Q: What chemical problem does this site pose?

A: The target, a Barstar family protein from Nocardioides, offers a hydrophobic patch between helices and strands, bordered by charges of both signs. A helical minibinder has to cover the patch while accommodating that border. All structures and binding outcomes here are predicted by a model and should not be taken as measurements.

Q: These are the starting sequences.

Target: MRLTAPEALHVQVEDPSAFAETYTRLQGEYPDARTWRVRGDRMATARAAFDELGAALQLPYYFGGNWAALEDCLLDLDWAPATDYLLLVCDAHLALADEPDQLPSLLGSLVRAHEAWQPRSFRTVLQVPAGADDALWSRLAQAGQATAV

Binder: SYIYKLVSNAKGLIYVLASLYESKVESGELTEEDKEKFEKLFEQYMKKYEKLAKKAEDDDDDDDDDD

Predicted complex (target, then binder):
Amino acid sequence: MRLTAPEALHVQVEDPSAFAETYTRLQGEYPDARTWRVRGDRMATARAAFDELGAALQLPYYFGGNWAALEDCLLDLDWAPATDYLLLVCDAHLALADEPDQLPSLLGSLVRAHEAWQPRSFRTVLQVPAGADDALWSRLAQAGQATAV
Amino acid sequence: SYIYKLVSNAKGLIYVLASLYESKVESGELTEEDKEKFEKLFEQYMKKYEKLAKKAEDDDDDDDDDD
């Protein structure tokens, strides 16, 4: 897994302990990058996702807790200057599981951040444990019926 | 515009779907039934993405031409 790969979003099928080692390795490999880790099990609703992202990324206090506000912050990042950015979402199959029609909005915000920061890297890695990849597959099939797609 | 956000949302689903499919291929756990489901879903998302991208382009041109 490389910080500078072209894909905005990458799914890593990996158990949590192995992913914790991956996180540590990436921090050592890219010391000038800003690496953040968020927990999908704490992001079951959009409100919870905004709280988890806000805390991990140390978003400004004026962050309003909606997708447009999140995007504005991800396109700013003046409080967290770095050569490159890496967002790690643990247990990503659980993110927005209670509001599944909002998953496309989360992913779209991360794609827009990736595109806006080019040529500087902004990438997101979505970790799922082995066996949970079928659950993520089901979520993608369901998301195709959401109004955001 | 709102259409532009929908284009990015569709891209996000396509990225995740493709990455997950690649992982299943590498693990050797992909059945023929799963492969067919992936190909159908991927084709549906690509068609939606192409429609949204064209609509975003057309709406931008229409706004300029209405002057």

What happens when the binder takes the mutations Y4K, K5F, L13W and K48Q?

A: The model rates it far less likely to bind than the start. Positions 4 and 5 largely let go of target Arg112, and Gln48 lacks the lysine's hydrogen bond to target Gly144. Trp13 reaches target Leu140 and Ala143 but leaves Val149. The start remains the running best.

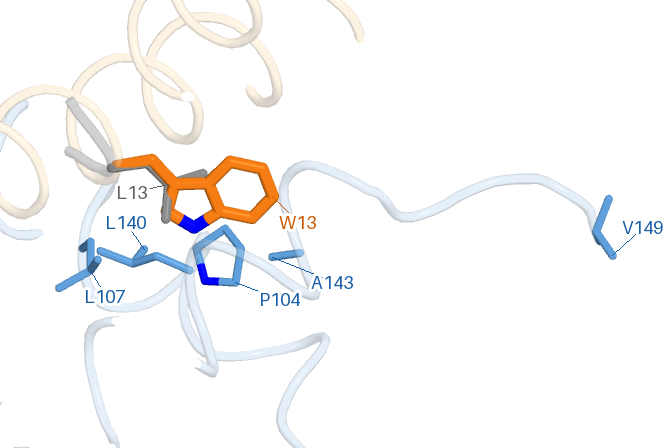
L13W near target Pro104, Leu140 and Val149, with the old side chain gray, the new one orange and target residues blue. Here and below, any dashes link polar atoms that lie close in one sampled model; only those that persist from model to model count as bonds in the text.

Q: And Y4R with K5D?

A: This variant is more likely to bind, by the model, and becomes the running best. Lys5 lay against target Arg112, positive beside positive, whereas Asp5 forms a salt bridge with it. That plausibly outweighs the nearby negative charge of target Glu71 and Arg4's loss of the tyrosine's packing, though neither mutation appears alone.

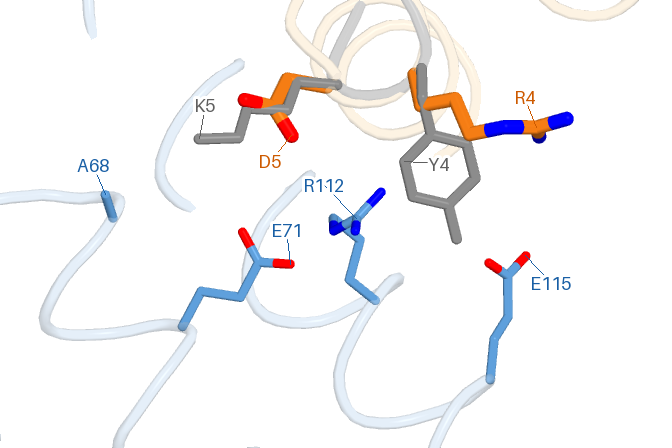
K5D and Y4R with target Glu71 and Arg112.

Q: Building on that, what about S8Q and G12F?

A: Predicted binding becomes far less likely, and the model cannot place the binder reliably. Ser8 sat against target Gly108 and Arg112, while Gly12 skimmed target Leu9, Leu107 and Val111. Larger side chains may not fit where the helix lies so close.

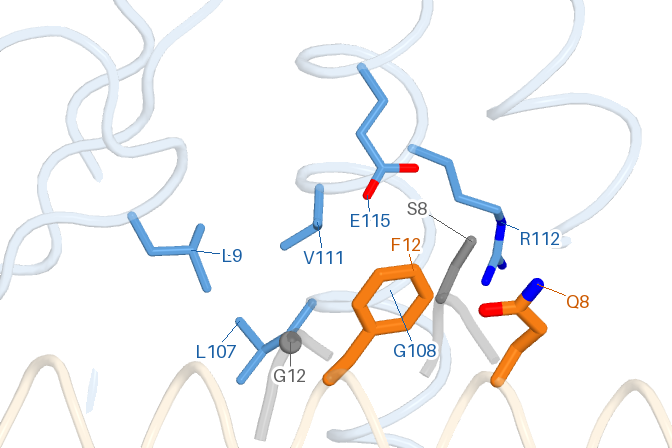
G12F and S8Q with target Leu107, Gly108 and Val111.

Q: How do N9D, L13H, I14V and E29R fare?

A: They leave the binder much less likely to bind in the model. Asp9 and Arg29 gain salt bridges to target Arg112 and Asp133, respectively. However, Asn9's hydrogen bond to the backbone of target Ala148 disappears, and polar His13 gives up the leucine's contacts with target Ala143 and Val149. Position 14 stays off the interface.

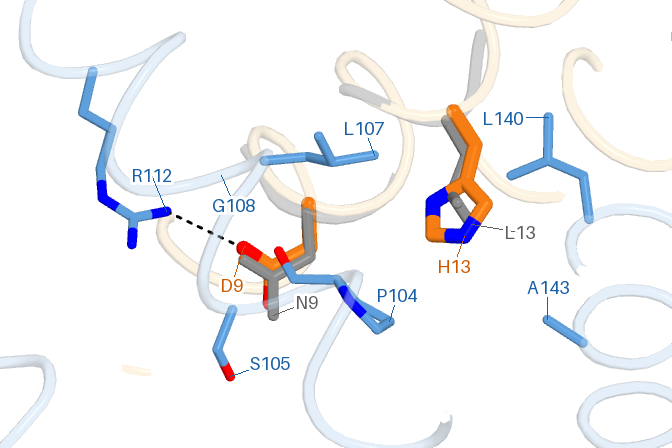
L13H and N9D with target Pro104, Arg112 and Leu140.

Q: What if E29R is paired with S19Q?

A: The predicted chance of binding falls sharply. Arg29 again turns a repulsion from target Asp133 into a salt bridge. Gln19 trades the serine's hydrogen bond to target His10 for one to the backbone of Leu9, and binder Val16 loses that leucine. The longer side chain may displace the helix.

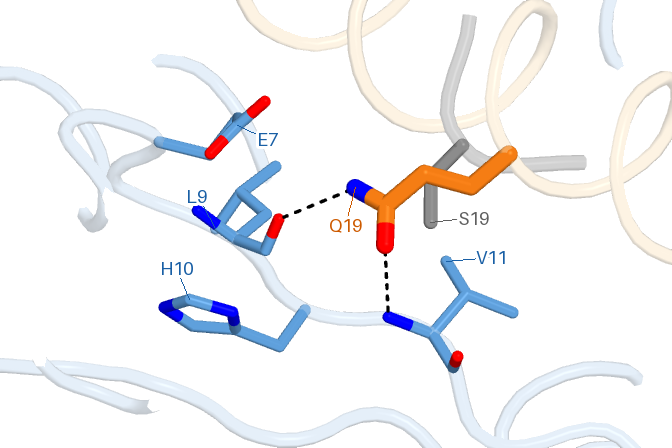
S19Q with target Leu9, His10 and Val11.

Q: What do R4K and V16E do?

A: By the model, binding is far less likely, with no dependable placement. Arg4 only grazed the target, but Val16 nestled among target Leu9, Val11, Leu107, Leu126, Leu136 and Leu140. Burying a carboxylate there is probably the larger cost.

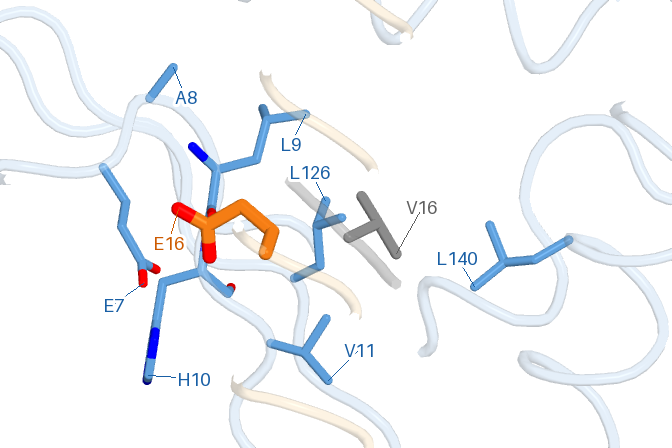
V16E, overlaid on the earlier design's pose, with target Leu9, Val11 and Leu140.

Q: How about L17A, L20I, K37E and Y45E?

A: That combination is predicted to be much less likely to bind. The shorter Ala17 keeps target Trp137 but loses Leu140, and Ile20 exchanges target Asp133 for Val11. Glu37 leaves target Trp137, while Glu45 lacks the tyrosine's hydrogen bonds to the backbone of target Leu140 and Gly144. Thinner hydrophobic cover may be responsible.

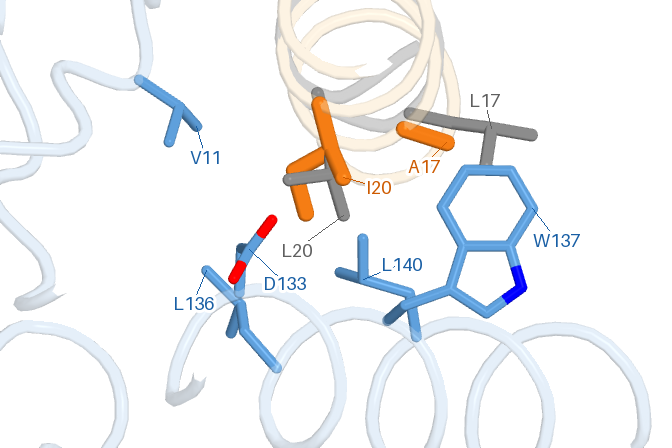
L20I and L17A with target Val11, Trp137 and Leu140.

Q: And A10Y with G12W?

A: The model makes binding far less likely. Tyr10 reaches target Ala148, and Trp12 presses against target Pro104, Leu107 and Leu140, where the original residues made little contact. Yet binder Leu6 and Ser8 lose target Ala148 and Gly108, respectively, suggesting that the rings push the helix out of position.

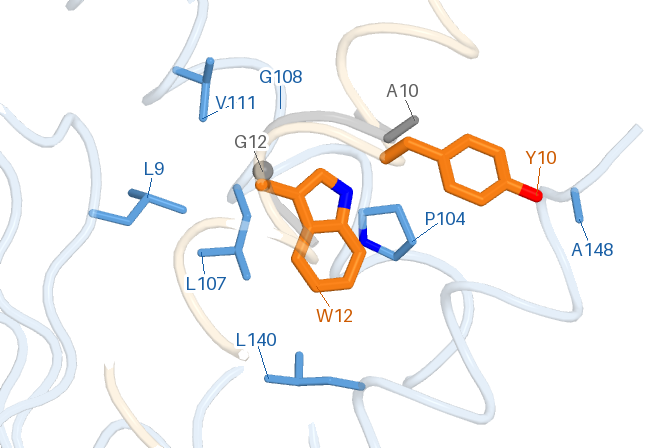
G12W and A10Y with target Leu107, Leu140 and Ala148.

Q: What comes of S8Y, K24Y, K37Y and M46Y?

A: A steep drop in the modelled likelihood of binding. Tyr24 offers target Asp133 a hydrogen bond in place of the lysine's salt bridges to Asp133 and Asp134, probably a poor exchange beside an acidic pair. Tyr8 adds target Val111, Tyr37 keeps target Trp137, and position 46 remains unengaged.

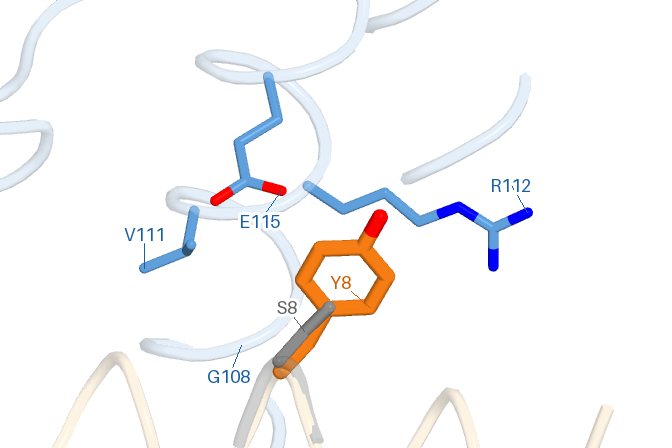
S8Y with target Gly108, Val111 and Arg112.

Q: What about Y2F, R4M, L6F and L17Y?

A: This variant is also much less likely to bind, the model says. Positions 2, 4 and 6 lose their hold, including Leu6's contact with target Ala148. Tyr17 keeps target Trp137 and Leu140, but binder Leu41 and Tyr45 lose neighboring contacts, perhaps because the ring crowds the second helix.

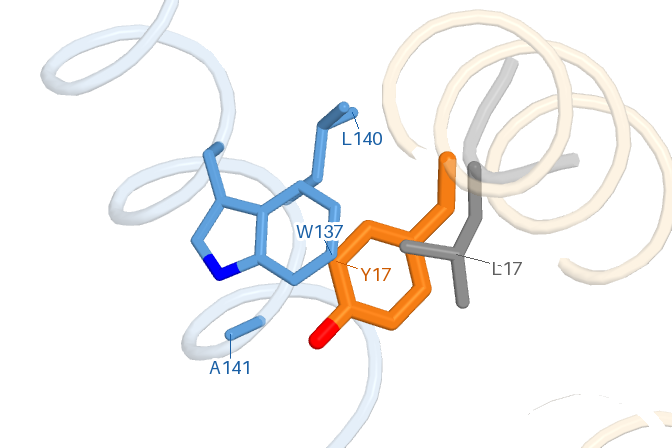
L17Y with target Trp137, Leu140 and Ala141.

Q: And I14W, S23L, F38E and L52W?

A: Binding looks far less likely to the model, which finds no trustworthy arrangement. Ile14, Ser23 and Leu52 had little or no target contact, whereas Phe38 rested against target Trp137. Replacing that aromatic partner with a charge is one suspect, and disturbed packing within the binder is another.

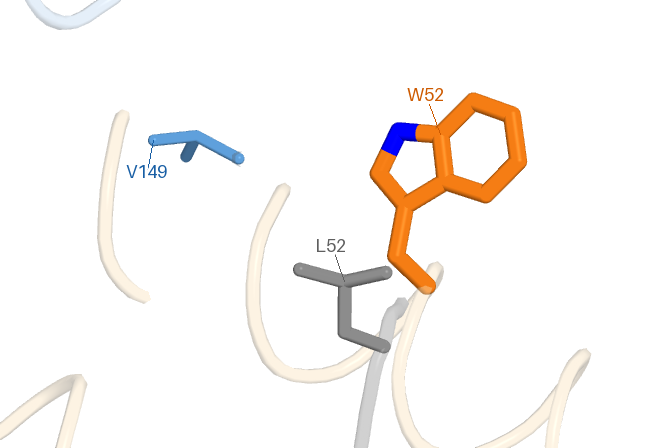
L52W, overlaid on the earlier design's pose, with target Val149.

Q: How do I14K and S19K turn out?

A: They greatly lower the predicted likelihood of binding. Lys19 gains a salt bridge to target Glu7 but forfeits the serine's hydrogen bonds to target His10 and the Val11 backbone. As with glutamine, a long side chain may suit this strand poorly. Lys14, like the isoleucine, has no lasting target contact.

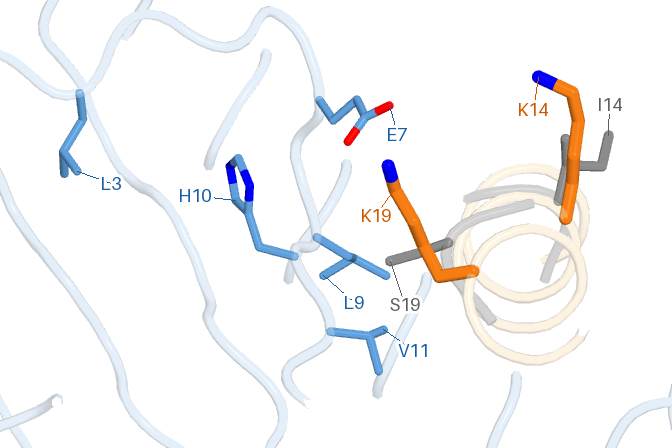
S19K and I14K with target Glu7, His10 and Val11.

Q: What about D34T and K48R?

A: The variant is about as likely to bind, by the model, so the running best stands. Asp34 only brushed target Trp137, and Thr34 moves clear. Arg48 drops the lysine's contacts with target Gly144 and Val149 and merely grazes Thr147, so those contacts seem dispensable. Binder Leu6 and Leu13 also lose target Ala148 and Val149, which cautions against blaming such losses elsewhere.

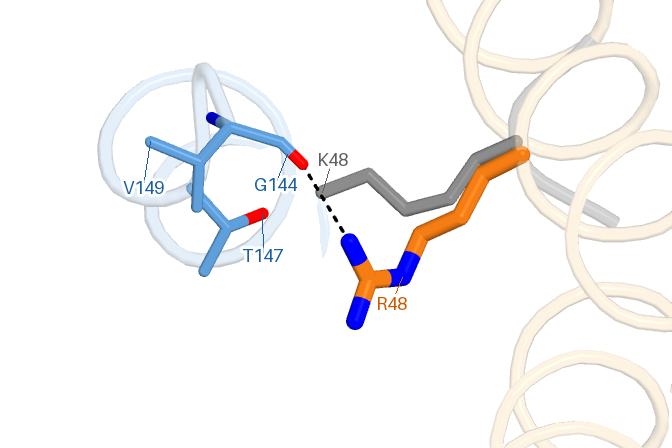
K48R with target Gly144, Thr147 and Val149.

Q: And S8P with Y45E?

A: Here the model finds binding much less likely. Pro8 keeps the serine's partners and adds target Val111, but proline lacks the backbone NH that a helix needs. Glu45 again loses the tyrosine's hydrogen bonds and hardly reaches target Gly144. Either mutation could be responsible.

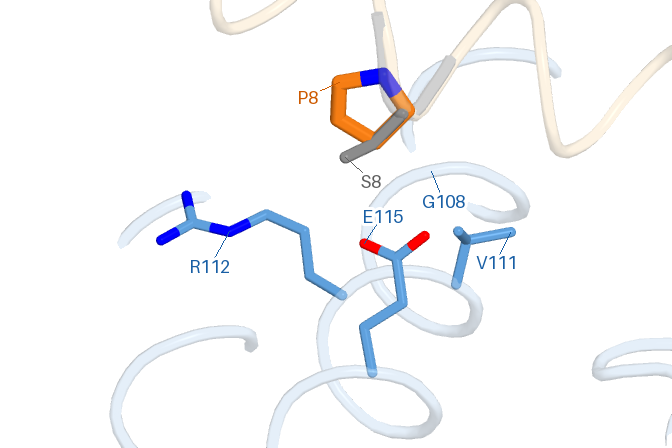
S8P with target Gly108, Val111 and Arg112.

Q: What follows from S8N and L41K?

A: A binder far less likely to bind, according to the model. Asn8 retains target Gly108 but loses Arg112, and Lys41 abandons the leucine's contact with target Ala141. A charge probably suits that nonpolar spot poorly.

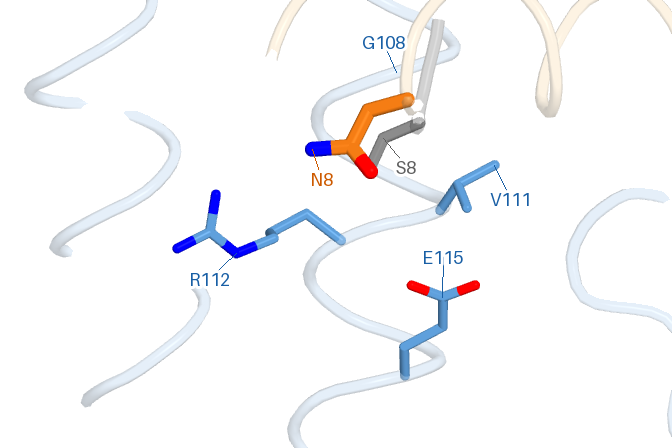
S8N with target Gly108 and Arg112.

Q: How about L6H, I14L, F38L and Y49F?

A: The modelled odds of binding fall a long way. His6 loses the leucine's contact with target Ala148, Leu38 still meets target Trp137, and positions 14 and 49 remain off the interface. These contacts do not explain so large a drop.

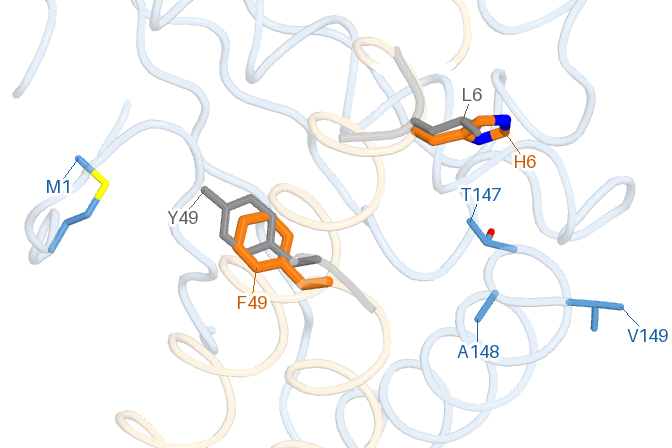
L6H and Y49F with target Thr147, Ala148 and Val149.

Q: And S23H, E32P, Y45L and D62E?

A: The model judges this variant more likely to bind, making it the running best. His23 lies against target Val13, which the serine scarcely reached. Leu45 gives up the tyrosine's hydrogen bonds, so their loss alone probably does not explain the Y45E variants. Positions 32 and 62 have no stable target contact before or after. The added packing may help, but no mutation is isolated.

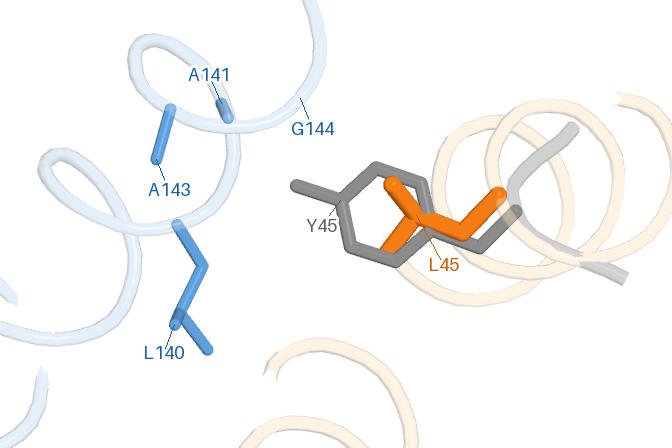
Y45L with target Leu140, Ala141 and Gly144.

Q: From there, what do D5E, L6K, V16Q and K24N do?

A: They make predicted binding far less likely, and the binder's placement becomes uncertain. Gln16 puts a polar amide where valine sat among hydrophobic residues, and Asn24 lacks the charge that paired with target Asp133 and Asp134. Glu5 lengthens the partner of target Arg112, while Lys6 brings a charge where leucine met target Ala148 and Val149.

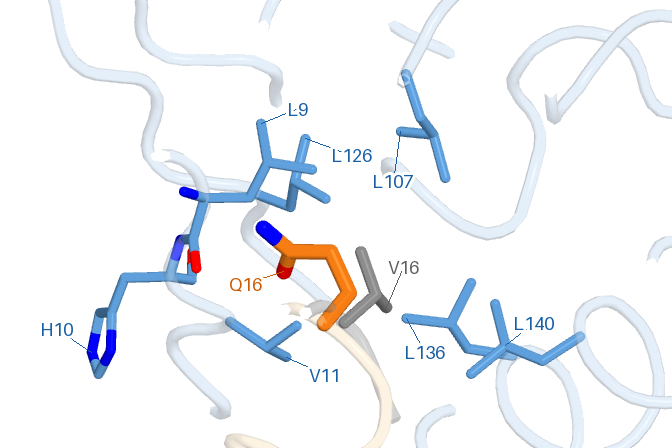
V16Q, overlaid on the earlier design's pose, with target Val11, Leu126 and Leu140.

Q: Which design is best overall?

A: The one carrying Y4R, K5D, S23H, E32P, Y45L and D62E. The model is confident of its interface and rates it more likely to bind than the start.

Its sequence: SYIRDLVSNAKGLIYVLASLYEHKVESGELTPEDKEKFEKLFEQLMKKYEKLAKKAEDDDDEDDDDD

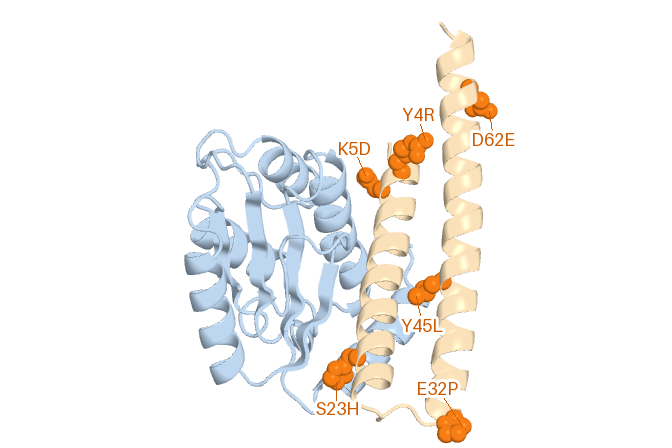
The final complex, target pale blue and binder pale orange, with side chains that differ from the start as orange spheres.

Q: So what does this target want from a binder?

A: The predictions favor a close-lying helix with Val16 in the hydrophobic patch, flanked by Leu13, Tyr15, Leu17 and Leu20, and backed by Phe38 and Leu41 from the second helix. They favor small residues at binder positions 8 and 12, Ser19 hydrogen bonding to the target's strand, and possibly His23 against target Val13. At the border, they favor opposite charges: Asp5 facing target Arg112, Lys11 facing target Glu115, and Lys24 facing target Asp133 and Asp134.

Because the mutations come in groups, these preferences are inferences. The predictions argue against polar residues at binder position 16, bulk at 8 and 12, long side chains at 19, glutamate at 45, and salt bridges gained at the expense of close fit.